# Editing a minibinder against a PemK/MazF family toxin

The target was a type II toxin-antitoxin system PemK/MazF family toxin from Chloroflexota.

Target sequence: MDIRQGDVFWITPNETNGIESDHIHPHVVIQVNAQNKVTVCALTTNLKRAKDPGNVLLDENEAGLPKQSVIVASQVSIVDATQLGEFIGTLKEQRIQQVLAGIRFLQTMTQHHE

Starting binder: NKKSRKELLREGLELFVEIAEELVKYMKINNQDPEILFDYPLKELRKAIRNVFKDEEEEDIEAVLEYTSKKVEKVKNSKDKEKTVKEIKKML

Backbone model:
Amino acid sequence: MDIRQGDVFWITPNETNGIESDHIHPHVVIQVNAQNKVTVCALTTNLKRAKDPGNVLLDENEAGLPKQSVIVASQVSIVDATQLGEFIGTLKEQRIQQVLAGIRFLQTMTQHHE
Amino acid sequence: NKKSRKELLREGLELFVEIAEELVKYMKINNQDPEILFDYPLKELRKAIRNVFKDEEEEDIEAVLEYTSKKVEKVKNSKDKEKTVKEIKKML
């Protein structure tokens, strides 16, 4: 039941008005917050996304993932811990630092665009 | 009114430094060749400048854009980008 930064989980997206949920997408835990809230960052198997600024390309089989994946630094969200599904694995510390750096970089680039 | 051209250039430099410091940190952690693509940070800096200075005269906005673009080129072409950003920061 302990959720830690760098843990990777399957998360089922909420239903969106009859749009077929193509199900579970892996997410990595960025921060465990108060009141059972967790900040997460989405993963994709669309490896072309590795070229996008801030993203991190993971190695094959890294962190227990069944397919090579990209961490999408622009897709950060806050979810309730009850939305976390099956635990997949945990990133190594170096990878966690890369993800955090990518997220901070994108936030800095966009914080003045309003 | 009534910020002067000099004051606007200083504010533009502040935005540049903020972005450039994070860019340098990101490149170091990712062990990336820092010369490959500066287009993304420059594009995002231009958006930030236009938003922050949206109420200023277009001529002043363009001056800030040109000034900060020269700073981007200076960092891009430098041997030690972190040191170069720190040197530019001292101009503030």
């Amino acid at each position: 039941m302990d959720i830690r930064q760098g843990d990777v989980f399957w998360i089922t997206p909420n239903e969106t008005n009859g749009i077929e949920s193509d199900h579970i997408h892996p997410h990595v835990v960025i921060q465990v917050n108060a009141q059972n809230k967790v900040t997460v960052c989405a993963l994709t198997t669309n490896l072309k996304r590795a070229k996008d600024p801030g993203n991190v390309l993971l190695d094959e089989n890294e962190a227990g993932l069944p397919k090579q994946s990209v961490i999408v630094a622009s897709q950060v969200s806050i979810v309730d811990a009850t939305q976390l599904g099956e635990f997949i694995g945990t990133l190594k510390e170096q990878r966690i630092q890369q993800v955090l750096a990518g997220i901070r970089f994108l936030q800095t680039m966009t914080q003045h665009h309003e | 009114n009534k910020k002067s051209r000099k004051e606007l250039l200083r504010e533009g430099l502040e935005l540049f430094v903020e972005i450039a410091e994070e860019l340098v940190k990101y490149m170091k952690i990712n062990n990336q060749d820092p010369e490959i693509l500066f287009d993304y940070p420059l594009k995002e800096l231009r958006k930030a400048i236009r938003n922050v200075f949206k109420d200023e005269e277009e001529e002043d906005i363009e001056a800030v854009l040109e000034y900060t673009s020269k700073k981007v080129e200076k960092v891009k072409n430098s041997k030690d980008k972190e040191k170069t950003v720190k040197e530019i920061k001292k101009m503030l």

All structures and binding outcomes were predicted from modelled complexes, and none was measured.

## Variant 1

Following p.Glu22His/p.Glu44Val, the binder was predicted to bind far less tightly than the parent sequence. In the parent, Glu22 on helix 1 lay against target Thr108, while Glu44 on helix 2 touched target Met109 and hydrogen-bonded to His113. The variant could not be placed reliably on the target, and neither edit could be blamed alone.

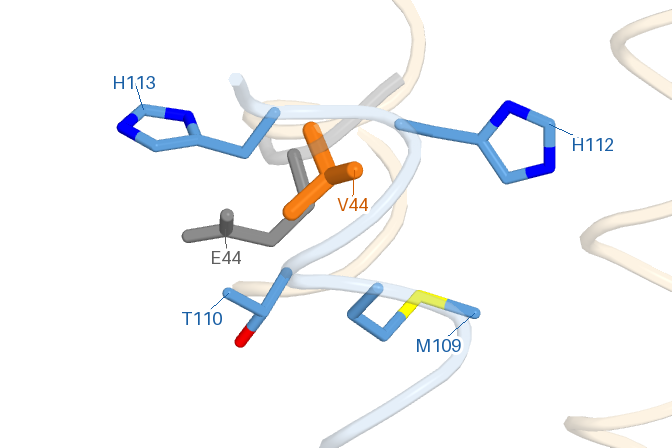
Position of p.Glu44Val beside target Met109 and His113, with the old side chain gray, the new one orange and target residues blue. Throughout, dashed lines are the polar contacts of just the one model drawn; the description keeps to bonds found in a majority of the models.

## Variant 2

With p.Ile19Leu/p.Glu44Leu in place, the binder roughly matched the parent sequence in predicted affinity. Leu19 kept the contact with target Met109 and added Thr108. Leu44 still met target Met109 and His113 and kept its backbone hydrogen bond, but gave up the side-chain bond, while binder Asn51 slipped off His113. The carboxylate at position 44 therefore seemed dispensable. Neither edit was kept.

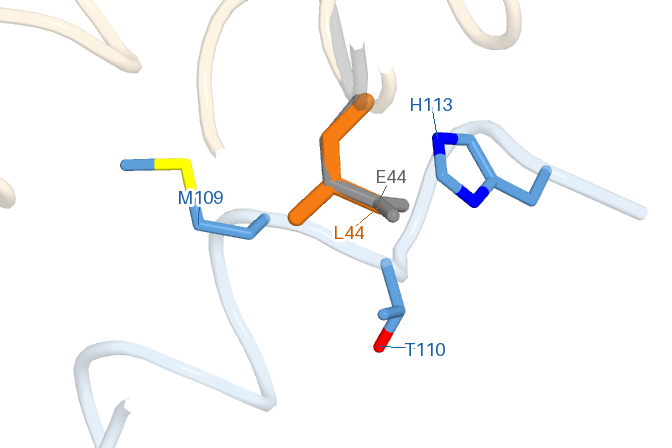
Position of p.Glu44Leu near target Met109, Thr110 and His113.

## Variant 3

The pair p.Glu18Leu/p.Tyr40Ile greatly weakened predicted binding. Binder Glu18 had hydrogen-bonded to target Gln111 and His112, and binder Tyr40 had covered target Pro53, Phe105, Leu106 and Met109. Leucine has no polar side-chain group and isoleucine lacks a broad ring, so either loss might explain why no dependable complex emerged.

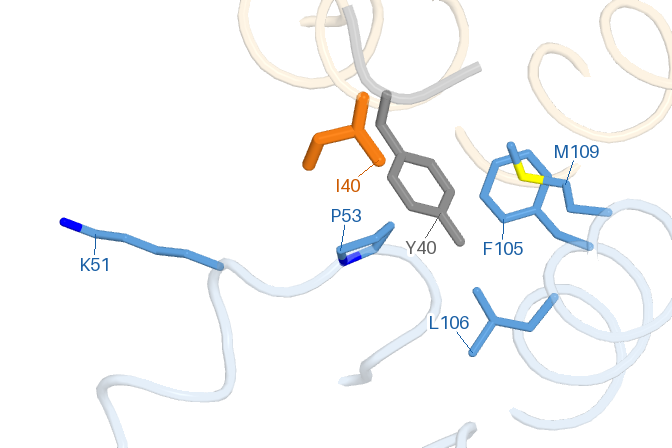
Position of p.Tyr40Ile among target Pro53, Phe105, Leu106 and Met109.

## Variant 4

Against the parent sequence, the p.Asn30Gln variant won on predicted affinity by a wide margin. Asn30, in the loop after binder helix 1, had only grazed target Gln98. Glutamine rested against it, probably because the extra methylene let the amide span the gap. Binder Glu22 also gained contact with target Phe105, although binder Asn51 lost a hydrogen bond to the Glu114 backbone. This variant became the parent sequence.

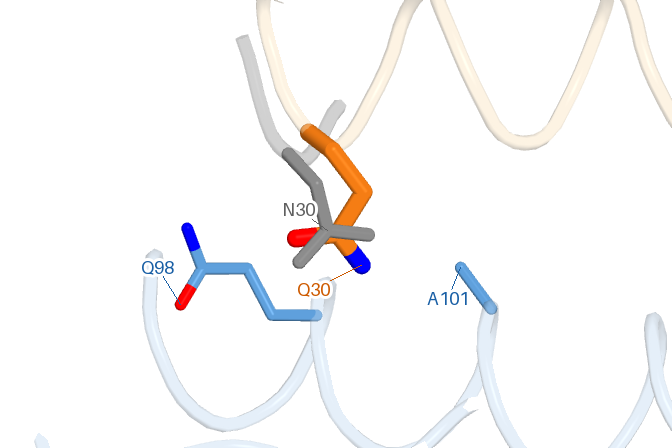
Position of p.Asn30Gln near target Gln98 and Ala101.

## Variant 5

Within the binder, p.Tyr40Trp sharply decreased predicted affinity. Tryptophan met the same hydrophobic target residues as tyrosine, Pro53, Phe105, Leu106 and Met109, but binder Glu22 lost touch with Phe105. The larger ring may have fitted poorly enough to shift the neighbouring helix.

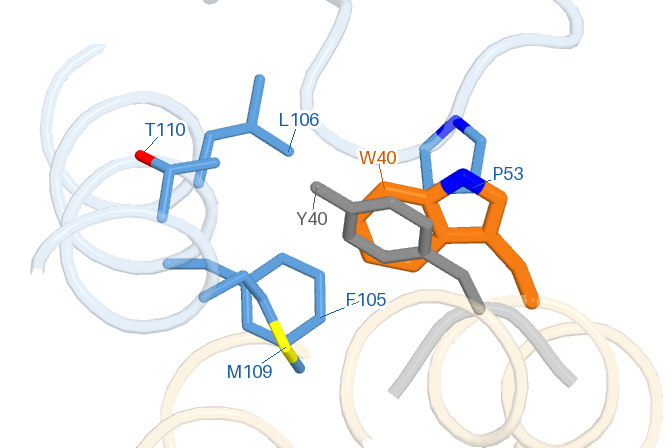
Position of p.Tyr40Trp among target Pro53, Phe105, Leu106 and Met109.

## Variant 6

Following p.Leu15Phe/p.Glu44Lys, the binder was expected to hold the target far less tightly. Binder Leu15 had rested on target His112, and binder Glu44 had bonded to the adjacent His113. The modelled pose became uncertain, so crowding at position 15 and charge reversal at 44 both remained possible causes.

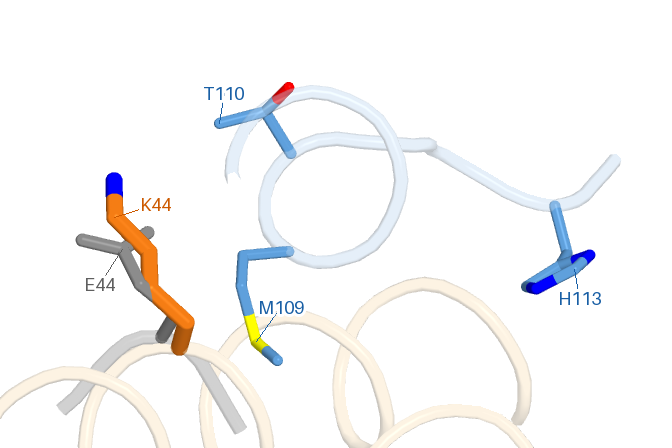
Position of p.Glu44Lys near target Met109, Thr110 and His113.

## Variant 7

With p.Leu37Tyr in place, the binder was predicted to perform about as well as the parent sequence. Neither side chain at this helix 2 position engaged the target consistently. Binder Glu22 lost its contact with target Phe105 here too, so that loss alone was unlikely to explain variant 5. The edit was not kept.

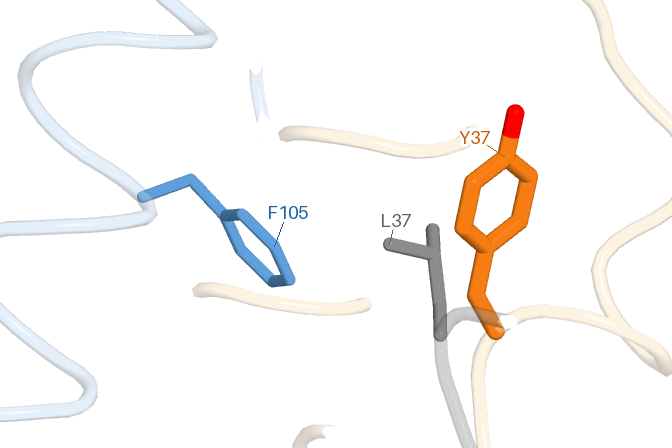
Position of p.Leu37Tyr near target Phe105.

## Variant 8

The pair p.Ile36Tyr/p.Ala48Tyr severely weakened predicted binding. On binder helix 2, Ile36 had made no lasting target contact, and Ala48 had just brushed target His112 and His113. No reliable pose was found. A tyrosine might not fit where alanine already reached the histidines, but that edit was not tested alone.

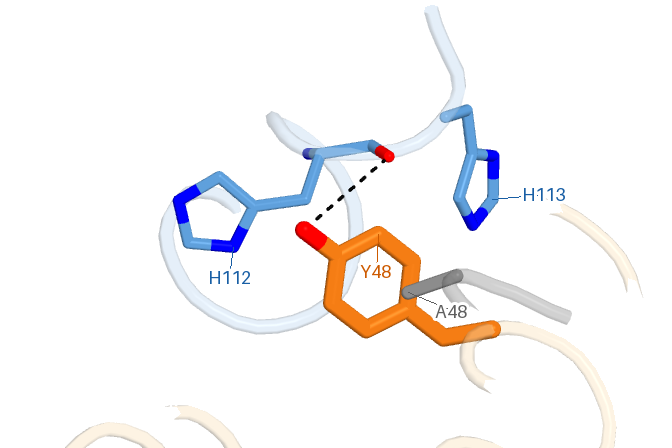
Position of p.Ala48Tyr beside target His112 and His113.

## Variant 9

Against the parent sequence, the p.Glu44Lys/p.Asn51Ser variant lost heavily on predicted affinity. Ser51 preserved asparagine's hydrogen bond to the target His112 backbone. Lys44 still touched target Met109 and His113 but lost both the side-chain and backbone bonds to His113. This pointed to lysine, also present in variant 6, without clearing the serine.

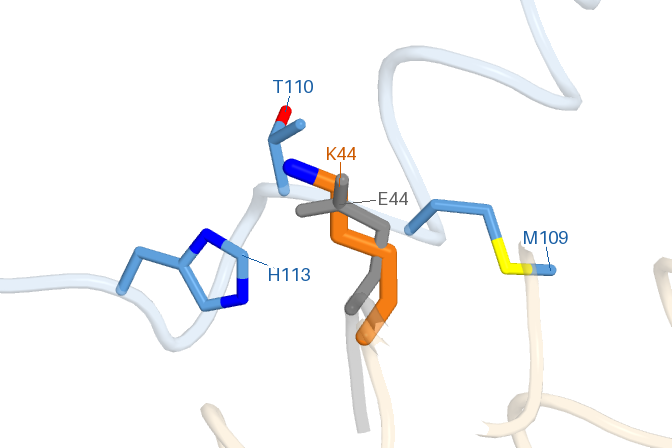
Position of p.Glu44Lys beside target Met109 and His113.

## Variant 10

Within the binder, p.Leu37Val decreased predicted affinity. Position 37 still had no persistent target contact, and binder Ile29 even gained a backbone hydrogen bond to target Gln98, so the contacts did not explain the loss. Since tyrosine had been tolerated, the small, β-branched valine perhaps supported helix 2 less well.

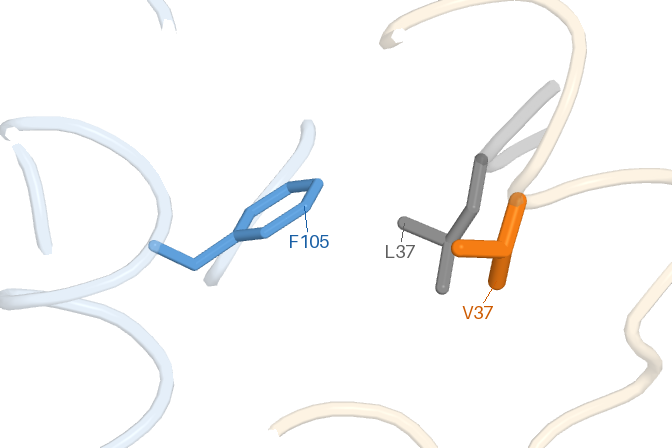
Position of p.Leu37Val near target Phe105.

## Variant 11

Following p.Thr84Val, the binder was predicted to bind about as tightly as the parent sequence. The position lay on helix 4, away from the target, where exchanging a hydroxyl for a methyl altered no interface contact. The edit was not kept.

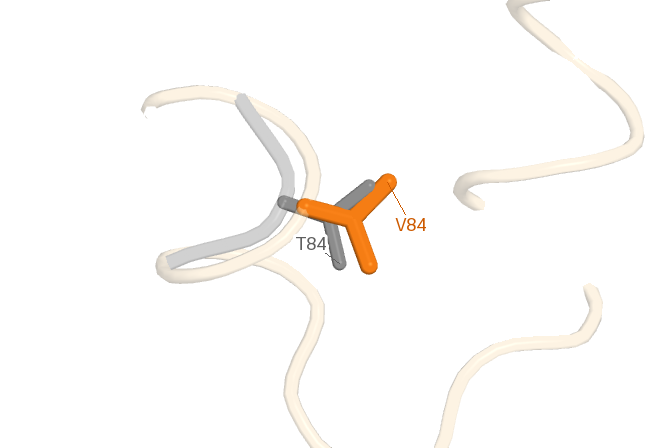
Position of p.Thr84Val, with no target residue close enough to be drawn.

## Variant 12

With p.Leu15Ile/p.Lys25Glu in place, the binder outperformed the parent sequence in predicted affinity. Ile15 lay against target His112 as leucine had, and neither lysine nor glutamate at 25 held a target contact. The contacts left the gain unexplained, though a subtler fit or a more favorable charge on helix 1 was conceivable. Both edits entered the parent sequence.

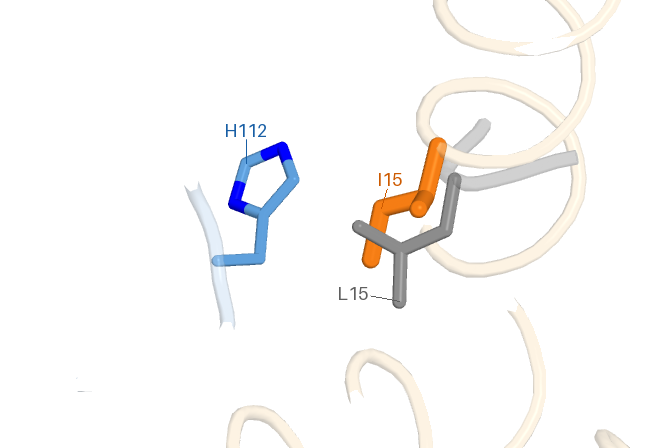
Position of p.Leu15Ile beside target His112.

## Variant 13

The pair p.Lys47Thr/p.Asn51Tyr greatly weakened predicted binding. On helix 2, Thr47 kept lysine's contact with target His113. Tyr51 spread over target His112, His113 and Glu114, trading the hydrogen bond to the His112 backbone for one to the Glu114 backbone. The broader contact apparently did not repay the loss of the original bond, the lysine or both.

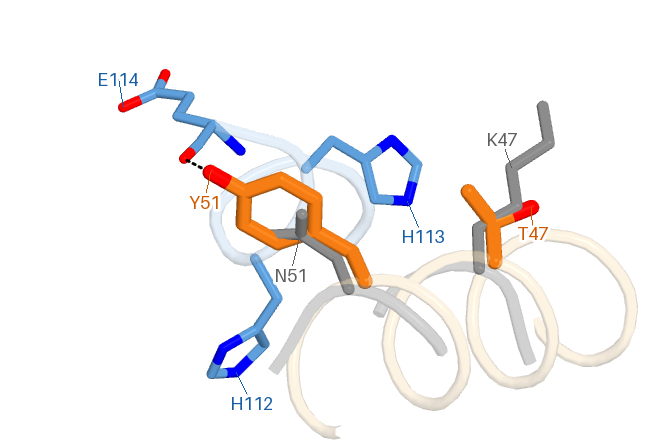
Positions of p.Lys47Thr/p.Asn51Tyr beside target His112, His113 and Glu114.

## Variant 14

Against the parent sequence, the p.Ile29Trp/p.Asn51Leu variant lost on predicted affinity. In the binder loop, Trp29 kept the contacts with target Gln98 and Ala101, reached Gln97 and made a backbone hydrogen bond to Gln98. However, binder Gln30 lost its hold on Gln98, perhaps displaced by the indole, and binder Glu22 left target Met109. Leu51 touched target His113 but could not replace asparagine's bond to the His112 backbone.

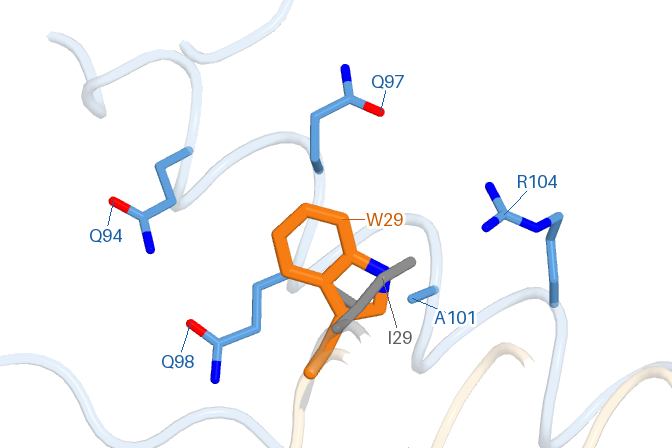
Position of p.Ile29Trp near target Gln97, Gln98 and Ala101.

## Variant 15

Within the binder, p.Ile15His/p.Glu22Ile steeply decreased predicted affinity. In this parent, Glu22 formed a salt bridge with target Arg104 and lay along Phe105, Thr108 and Met109. Isoleucine could not pair with the arginine, while His15 put a polar ring where an aliphatic side chain had met target His112. Either could have contributed, and the complex was too uncertain to tell.

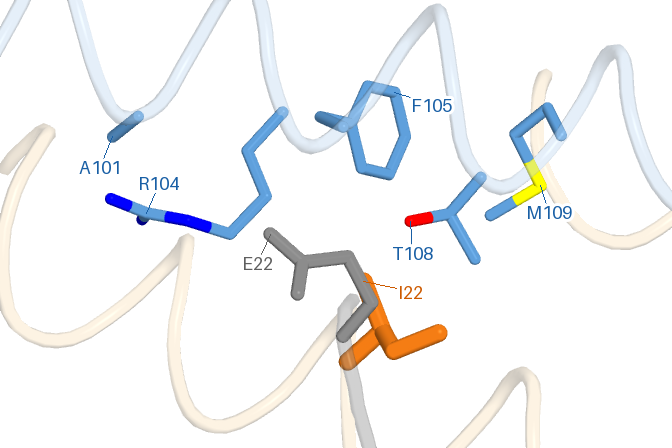
Position of p.Glu22Ile near target Arg104, Phe105, Thr108 and Met109.

## Variant 16

Following p.Gln30Asn, the binder was predicted to bind far less tightly. Asparagine still touched target Gln98 but lost the hydrogen bond that glutamine made to its backbone in this parent. Binder Ile29 gained a backbone bond to Gln98, and binder Glu22 lost target Met109. This reversal of variant 4 again suggested that the amide needed the longer reach.

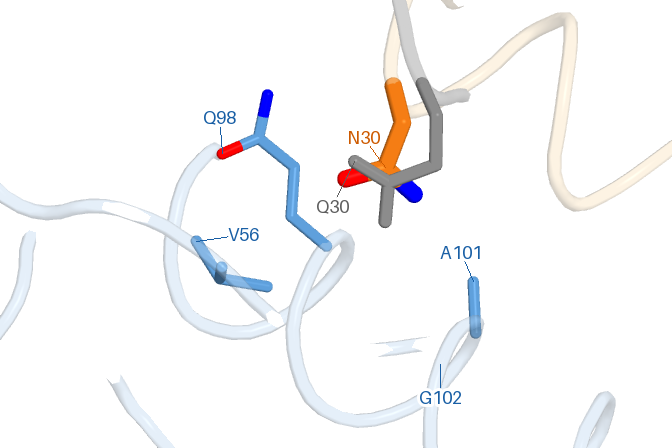
Position of p.Gln30Asn near target Gln98, Ala101 and Gly102.

## Variant 17

With p.Lys47Leu in place, the binder underperformed the parent sequence in predicted affinity. Leucine kept the contact with target His113, and binder Lys54 gained a salt bridge to target Glu114, so the contacts gave no clear cause. Lysine's length or its charge near the target's acidic C-terminus may have mattered, which would also fit variant 13.

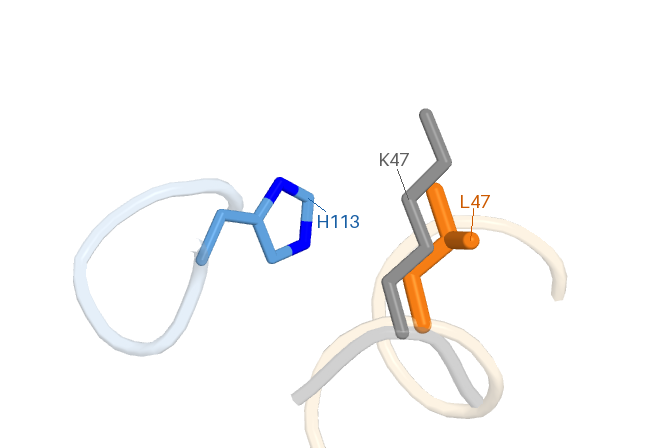
Position of p.Lys47Leu beside target His113.

## Variant 18

The pair p.Pro41Met/p.Glu44Ser improved predicted binding. Met41 only skimmed target Met109, which proline had rested against. Ser44 kept its Met109 contact and backbone hydrogen bond to target His113, but lost the side-chain interactions with that histidine. In the binder loop, Gln30 switched its hydrogen bond from the target Gln98 backbone to that of Asn55, and Gln32 gained bonds to the backbones of target Ala50 and Asp52. Removing proline may have let helix 2 and the loop resettle, but neither edit was isolated. Both were kept.

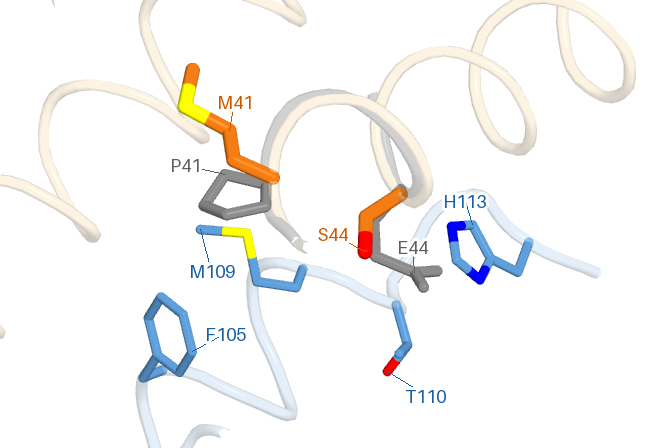
Positions of p.Pro41Met/p.Glu44Ser near target Phe105, Met109 and His113.

## Final design

Variant 18 was the best overall, carrying p.Leu15Ile/p.Lys25Glu/p.Asn30Gln/p.Pro41Met/p.Glu44Ser. It was predicted to bind far better than the starting binder, and its interface was modelled with confidence.

Final sequence: NKKSRKELLREGLEIFVEIAEELVEYMKIQNQDPEILFDYMLKSLRKAIRNVFKDEEEEDIEAVLEYTSKKVEKVKNSKDKEKTVKEIKKML

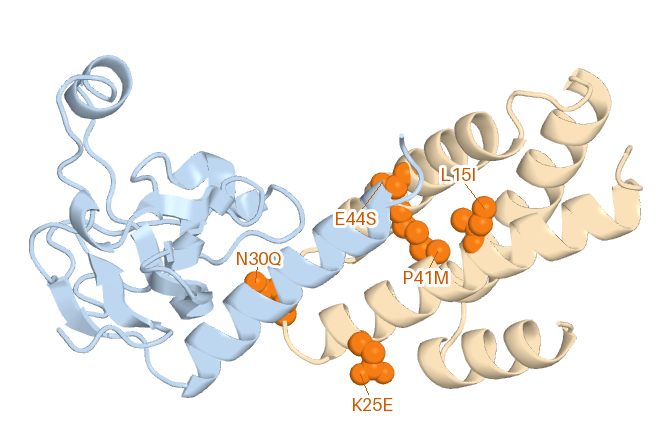
The final complex, with the target pale blue, the binder pale orange and side chains that differ from the start as orange spheres.

## What the predictions favored

The predictions favored hydrophobic cover for the target patch of Pro53, Phe105, Leu106 and Met109. Binder Tyr40 spanned it, surrounded in the final model by Ile19, Leu23, Ile36 and Leu37. Binder Tyr26 lay over target Ala101, Gly102 and Phe105 and bonded to the Gly54 backbone, with binder Ile29 beside it.

Around that patch, they favored polar side chains with enough reach. The clearest case was glutamine at binder position 30, joined by Gln32 in bonding to the target's loop backbone. Binder Glu22 paired with target Arg104, and binder Glu18 bonded to target Gln111 and His112, though neither glutamate was edited alone.

At the target's histidine tail, they favored aliphatic residues at binder positions 15 and 52, lysine at 47 and asparagine at 51. Position 44 accepted glutamate, leucine or serine, each retaining the backbone bond to target His113, and the best design combined Ser44 with Met41.

The single edits to avoid were tryptophan at binder position 40, asparagine at 30, valine at 37 and leucine at 47. Lysine at 44, rings at 15 or 48 and replacements of Asn51 were also suspect, but appeared only in pairs. Extra bulk and broader contact did not by themselves bring tighter predicted binding.